# Reading a minibinder interface on a bacterial phosphatase domain

The target is a bacterial protein containing a phosphotyrosine protein phosphatase I domain, and its partner is a 92-residue helical minibinder. Every structure and outcome here is computed rather than measured, with designs compared by their predicted interfaces.

Target sequence: MEKTRVLFVCGQNSARSQIAEAWLTHLAPEAYEAHSAGIEPAPINPLAVAVMAERGIDIARKRTKLVAEAVAELAAKGQQFDVVVTVCTKAAGVCPFVPGVAVTERWSFDDPGAIMAEGTASQEEKLARVRAVRDDIERTLRAWIADRKSAERKIAKEKA

Starting binder: NINEQLAFGRIGAYPKSPMGIAKPVEQYLKAVEKGEIVLTNMQQDAVLRVIRDLIKYFEKKPDTEENRKAIKALKENLARLEKLFKRLRAQQ

In silico complex, binder last:
Amino acid sequence: MEKTRVLFVCGQNSARSQIAEAWLTHLAPEAYEAHSAGIEPAPINPLAVAVMAERGIDIARKRTKLVAEAVAELAAKGQQFDVVVTVCTKAAGVCPFVPGVAVTERWSFDDPGAIMAEGTASQEEKLARVRAVRDDIERTLRAWIADRKSAERKIAKEKA
Amino acid sequence: NINEQLAFGRIGAYPKSPMGIAKPVEQYLKAVEKGEIVLTNMQQDAVLRVIRDLIKYFEKKPDTEENRKAIKALKENLARLEKLFKRLRAQQ
Repeated sequence: MEKTRVLFVCGQNSARSQIAEAWLTHLAPEAYEAHSAGIEPAPINPLAVAVMAERGIDIARKRTKLVAEAVAELAAKGQQFDVVVTVCTKAAGVCPFVPGVAVTERWSFDDPGAIMAEGTASQEEKLARVRAVRDDIERTLRAWIADRKSAERKIAKEKA
Repeated sequence: NINEQLAFGRIGAYPKSPMGIAKPVEQYLKAVEKGEIVLTNMQQDAVLRVIRDLIKYFEKKPDTEENRKAIKALKENLARLEKLFKRLRAQQ
């Protein structure tokens, strides 16, 4: 059975969408092929790297990329995304256009880039807040995966 | 949902080539021209941004006939959308 291809989009592809990609890959690799992209990519966020490493997940060498790059790379393989999820705050104004795919989910999470940039917070305080974002993304993904499994079971029962 | 209107097309097989992207963009352009898709100014900007980024992506790839065809098609679609959005904004 072919995996569902999911694209997570945030503004910079430096933290939230990378964390979401990594969590989905970790949680449900048999059902999903996870990808991420940004509107204006920036280098990967070192706080995101650190908090994911606490969970044994290495994202330090992940490339950040444009939505156009993610789409074009799949198209070269004759593939396209099935699901597009935005993982930015509503105020970020993220409005991705993905040829052939509608945005199907919108999730809001605090911005690790903004957390990192706070001049008065200690490193320990910044890590604790980014860790909370990591955990919120995991919780949201676990619920989303479970909801999709439940919906699939209902459809299968109705056909039986 | 307006964001669902920003993306359309089919899951599945289109050519393993740069033209596989240009076709969904052309189909989207025709739907906007017919008024089947109505976009806010911010949504219009997002569409133009992604098409410009696609053109830049393929311009960095080897100079093949396939890449040249895709770039040409995307540039033609971009020019048509730019004119359309300029006209629509002038009517506001």

The starting design sits against a target helix and its neighboring loops. The binder's third helix reaches from target loop residues I39, L66, C95 and F97 to A68, E69 and A72 on the target helix. The binder's second helix also meets that helix, along with target F97 and P99, while its first lies beside target G100 to A102.

Each mutant is compared with the reference, the best design so far, beginning with this one. All swaps are in the binder.

## The first helix and its neighbors

In the starting design, binder F8 makes a backbone-to-backbone hydrogen bond with target G100, binder G9 grazes the same residue, and binder K16 rests on target K77. Does F8L + G9L + K16G undermine what the reference does well?

Prediction: Yes, severely. The mutant has no reliable placement on the target. Removing one glycine and adding another may upset the local backbone, but the swaps cannot be judged separately.

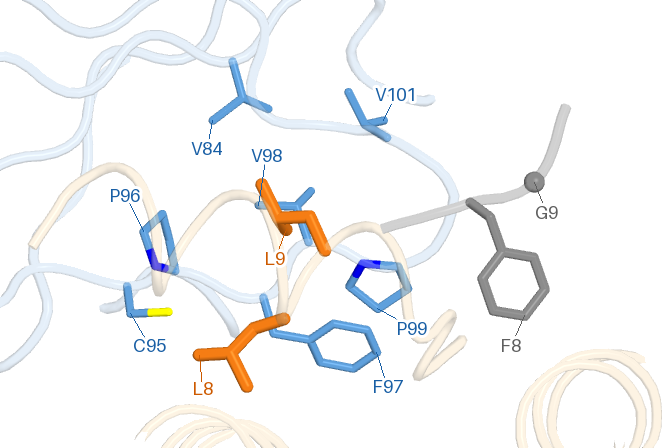
G9L and F8L are overlaid on the reference pose near target C95 to P99, with old side chains in gray, new ones in orange and target residues in blue. These views use one predicted model apiece and draw its polar contacts as dashes; a bond that most other predictions lack is treated as absent in the text.

Binder Y28 lies against target F97, and binder D53 against target L66. Is Y28A + D53T good or bad for binding?

Prediction: Bad, by a wide margin. No convincing complex forms. Alanine removes the ring that met target F97, a plausible cost, though threonine's poor fit to helices could also matter.

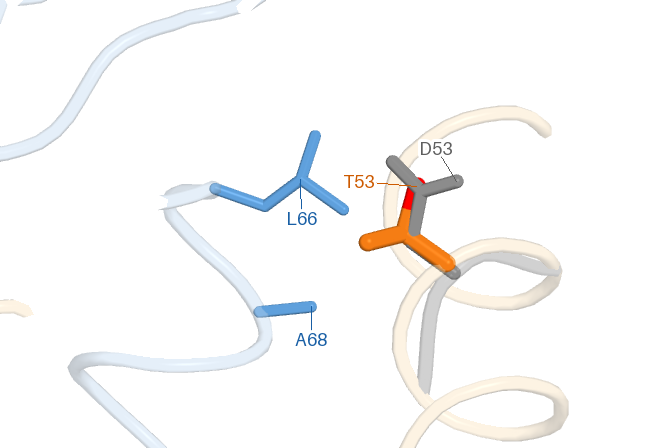
D53T is laid onto the reference pose beside target L66 and A68.

Binder R10 brushes target Q80 and G100, binder Y14 rests on target A75 and Q80, and binder I21 covers target V71, A72 and A75. Is R10E + Y14F + I21E enhancing, neutral or detrimental for affinity?

Prediction: Strongly detrimental. The binder's position becomes uncertain. I21E is a natural suspect because it puts a charge against a nonpolar patch, although the charge reversal and lost hydroxyl elsewhere may contribute.

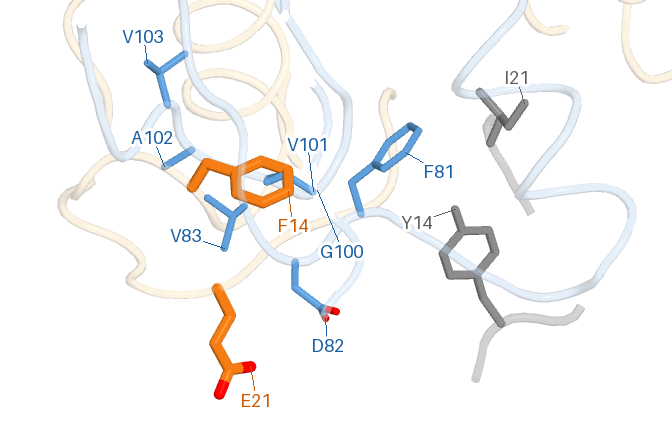
Y14F and I21E appear on the reference pose with target F81 to V83 and G100 to V103.

Binder G9 only skims target G100, while Y14, in the following binder loop, contacts target A75 and Q80. Should G9Y + Y14Q strengthen or weaken binding?

Prediction: It should weaken it greatly. No dependable pose emerges. Tyrosine may be too bulky for the glycine's place, or glutamine may be a poor substitute for a flat aromatic surface.

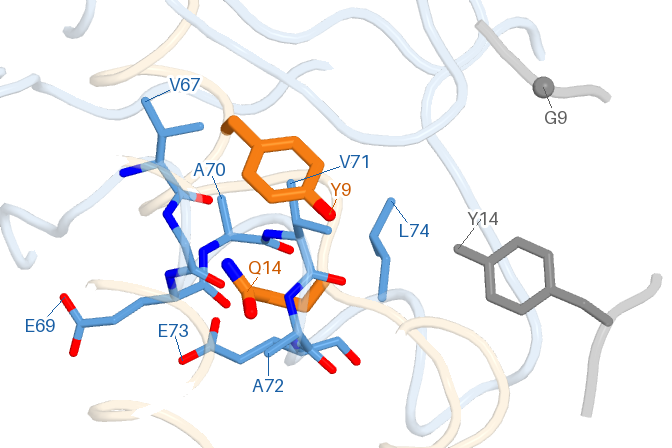
G9Y and Y14Q are superimposed on the reference pose with target V67 to L74.

## Along the third helix

Binder P15 lightly touches target A75. Binder R49 leans on target I39 and hydrogen bonds to its backbone. Does P15A + R49K undermine the reference's interface?

Prediction: No, it builds on it. Binder K49 keeps both interactions with target I39 and adds packing and a salt bridge with target E40. Binder A15 grazes target A75, G78 and Q79, while binder Y14 stops packing against target Q80. The new charge pair is a likely source of the gain, though neither swap is tested alone. Both carry forward into the new reference.

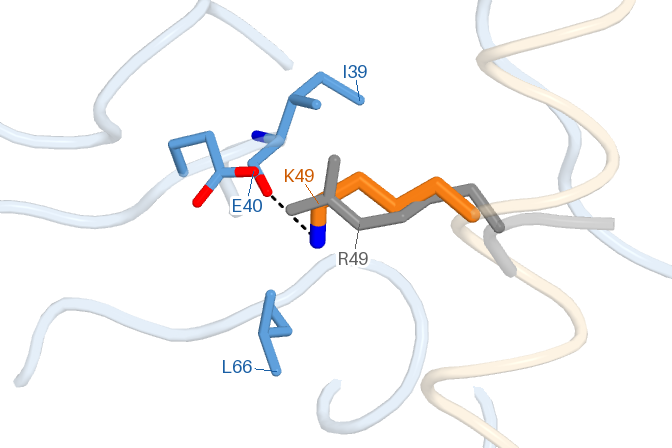
R49K is shown with target I39, E40 and L66.

Binder K49 now engages both the backbone of target I39 and the acidic side chain of target E40. Is K49H good or bad for binding?

Prediction: Very bad. This swap alone leaves the binder without a credible pose. Lysine and arginine are both long, flexible and positive, whereas histidine is shorter and mostly neutral, so it probably cannot engage this target loop as they do.

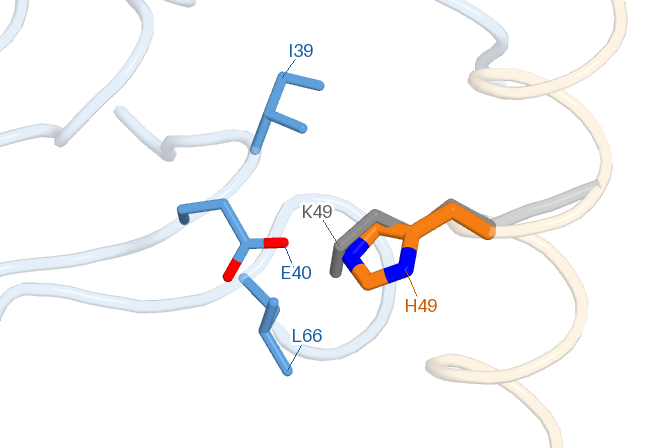
K49H is overlaid on the reference pose beside target I39, E40 and L66.

Binder I51 makes slight contact with target F97, as binder F58 does with target A72. How should we classify the effect of I51T + F58V on affinity: enhancing, neutral or detrimental?

Prediction: Detrimental, and heavily so. The complex is no longer well defined. Such faint contacts do not explain the loss; perhaps these hydrophobic side chains help hold the binder's own helices together.

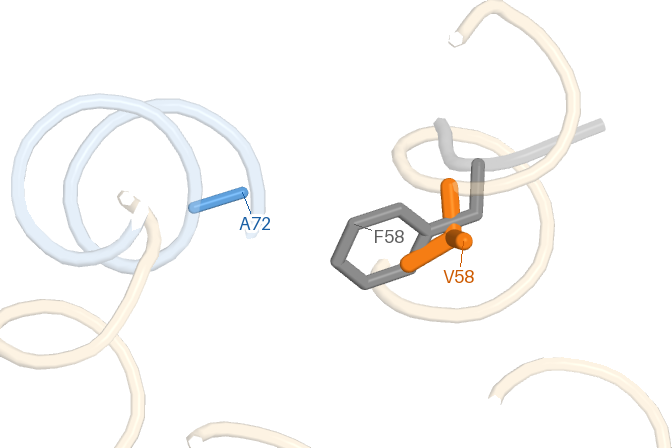
F58V is placed on the reference pose next to target A72.

## Around the target's loops and helix

In the current reference, binder E4 grazes target A102, binder F8 skims target G100 and V101, and binder L54 sits against target A68. Is E4F + F8L + L54V expected to strengthen or weaken binding?

Prediction: To weaken it sharply. No trustworthy arrangement appears. Valine is shorter than leucine and less comfortable in a helix, so it may lose touch with target A68, but the other swaps could share the blame.

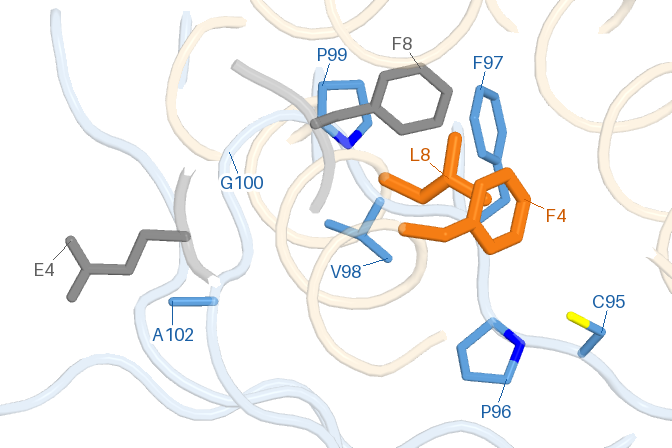
F8L and E4F are laid onto the reference pose with target C95 to G100 and A102.

Binder N3 and A7 both brush target A102, and binder K16 just reaches target G78. Does N3D + A7L + K16M undermine what the reference already achieves?

Prediction: Yes, badly. The mutant finds no clear seat on the target. The light contacts offer little explanation, though added bulk at binder position 7 or a more negative overall charge might be involved.

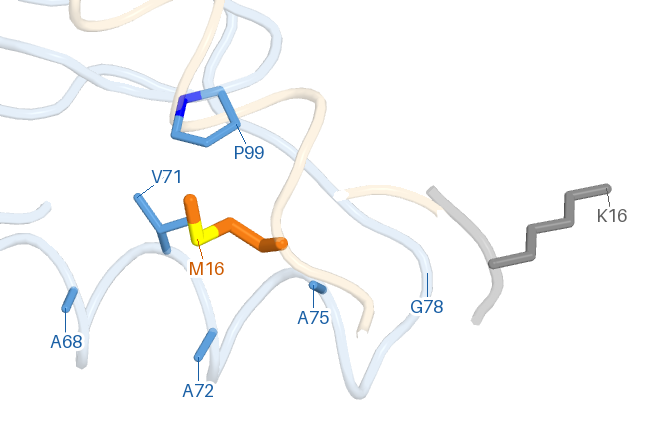
K16M appears on the reference pose with target residues including A72, A75 and G78.

Binder R10 has a glancing contact with target Q80, while binder I21 nestles against target V71, A72 and A75. Good or bad for binding: R10A + I21M?

Prediction: Bad, with a large drop. The pose is unresolved. Flexible methionine may fit this patch less snugly than a branched side chain, or the arginine may matter more than its contact suggests.

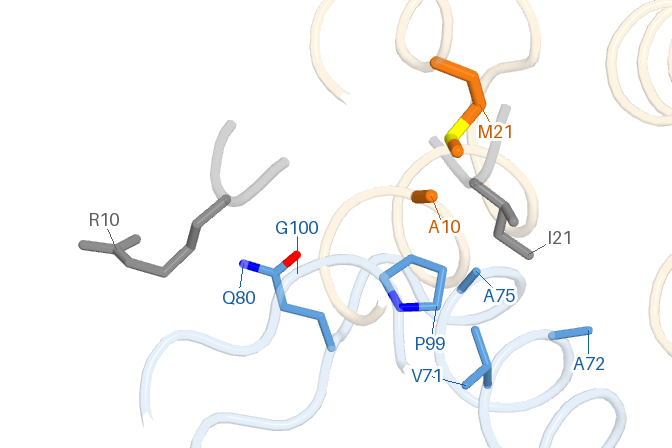
I21M and R10A are overlaid on the reference pose near target V71, A72, A75 and Q80.

Binder G9 lies at the fringe of target Q80, and binder A46 at the fringe of target C95. Is G9L + A46I enhancing, neutral or detrimental for affinity?

Prediction: Highly detrimental. There is no reliable pose to inspect. Both swaps put a bulky side chain in place of a tiny residue, so crowding is a reasonable guess.

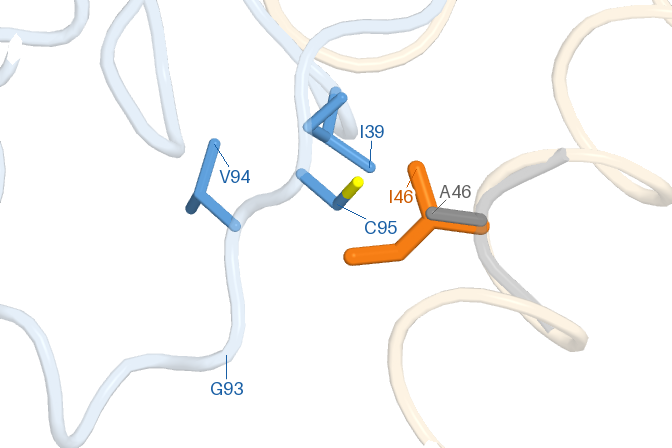
A46I is set on the reference pose beside target I39 and G93 to C95.

Binder F8 lightly meets target G100 and V101, binder V25 skims target F97 and P99, and binder A46 grazes target C95. Should F8W + V25Y + A46M strengthen or weaken binding?

Prediction: It should weaken it. The binder shifts, placing its W8 on target G100, its Y25 on target P99 and its M46 on target P96 and F97. Binder K16 also picks up target Q80, and binder L39 meets target F97. New contacts need not mean a better fit: the larger side chains may push the binder into a less favorable position.

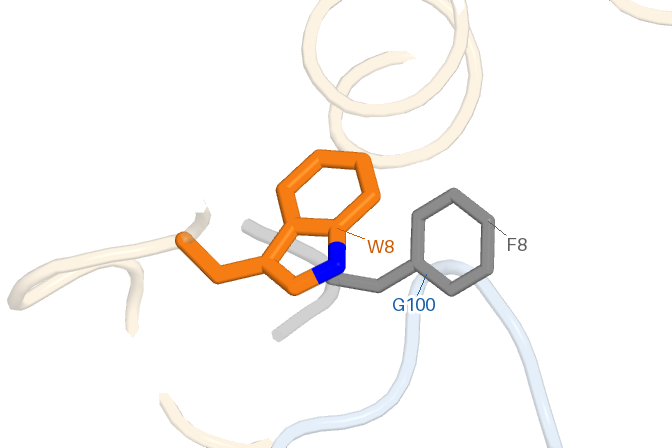
F8W is shown beside target G100, with the reference binder laid onto the new pose.

Binder E4 has a faint contact with target A102, and binder Y28 presses against target F97. Does E4P + Y28F undermine the reference's fit?

Prediction: Yes, drastically. The binder cannot be placed with confidence. Proline may disturb the start of the first helix, or the tyrosine hydroxyl may have a role that the contacts do not reveal.

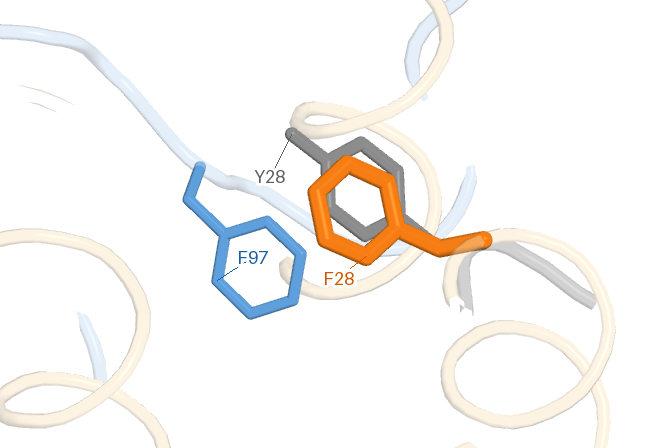
Y28F is superimposed on the reference pose next to target F97.

Binder V50, in the third helix, also rests against target F97. Is V50F good or bad for binding?

Prediction: Good, by a wide margin. Binder F50 reaches target V67, A68, V71, F97 and P99, and the pose shifts. Binder R10 gains packing with target Q80 and a salt bridge with target D82, and binder Y57 meets target E73, while binder K49 loses its packing against target E40.

The ring probably fills a hydrophobic space between the target's helix and loop that valine is too short to span. Because it is the only swap, V50F earns the credit, and it joins the reference.

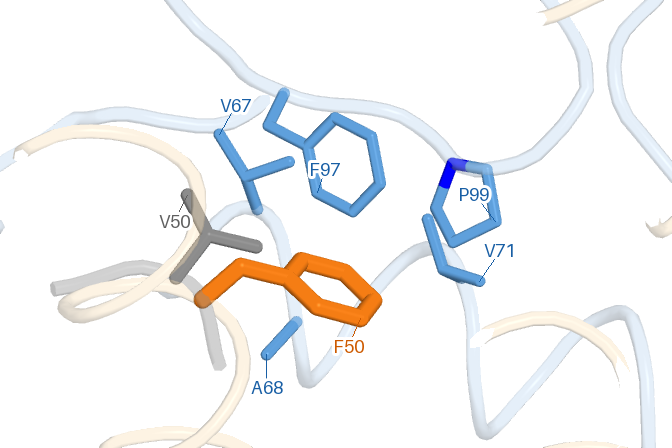
V50F is shown among target V67, A68, V71, F97 and P99.

In this pose, binder L6 lies on target G100, binder I21 rests on target A75, and binder L81 has no consistent target contact. Is L6R + I21L + L81A enhancing, neutral or detrimental for affinity?

Prediction: Enhancing. Binder L21 covers target V71, A72 and A75, while binder R6 and A81 make no lasting contact with the target. Leucine branches farther from the backbone than isoleucine and may suit the shifted pose better, although indirect effects of the other swaps cannot be excluded. All three are kept.

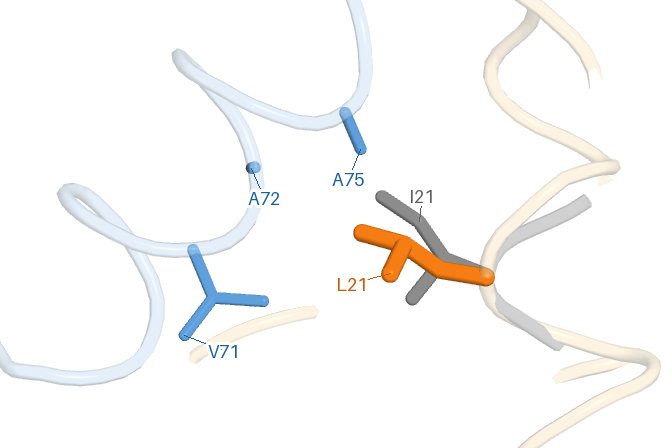
I21L is shown against target V71, A72 and A75.

## The whole interface

The best design of the series carries L6R + P15A + I21L + R49K + V50F + L81A. It ranks far above the start, and its interface is predicted with confidence.

Final binder: NINEQRAFGRIGAYAKSPMGLAKPVEQYLKAVEKGEIVLTNMQQDAVLKFIRDLIKYFEKKPDTEENRKAIKALKENLARAEKLFKRLRAQQ

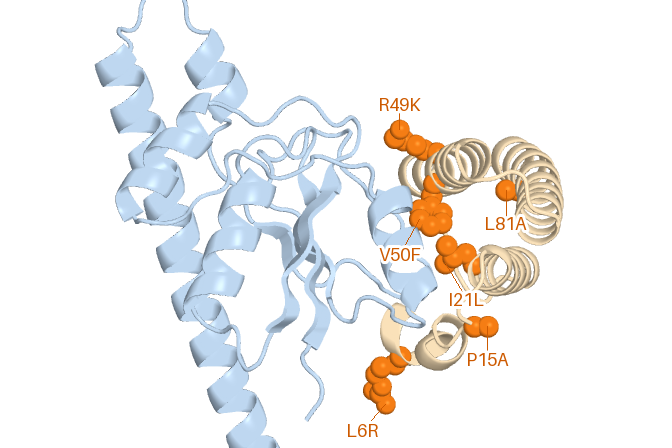
The final complex has the target in pale blue and the binder in pale orange, with side chains that differ from the start as orange spheres.

The predictions favor a binder that covers the nonpolar surface between the target helix and the loop bearing target F97 and P99. The clearest preference is for phenylalanine at binder position 50, bridging the two. Binder Y28 and V47 also meet target F97, while binder L21, L54 and Y57 line the target helix. A branched hydrophobic side chain appears to suit binder position 21.

At the edge, binder position 49 favors a long, positive side chain that can hydrogen bond to the backbone of target I39. The best design uses lysine, and histidine is the clearest thing to avoid. Binder M42, Q43 and A46 gather at target C95, and binder F8 rests on target G100.

Other cautions are less certain because they come from combined swaps. The predictions lean against enlarging binder G9 or A46, putting a charge at binder position 21, replacing binder F8, Y14 or Y28, and trimming the hydrophobic side chains of the third helix. Extra bulk is favored where it appears to fill a nonpolar space, as at binder position 50.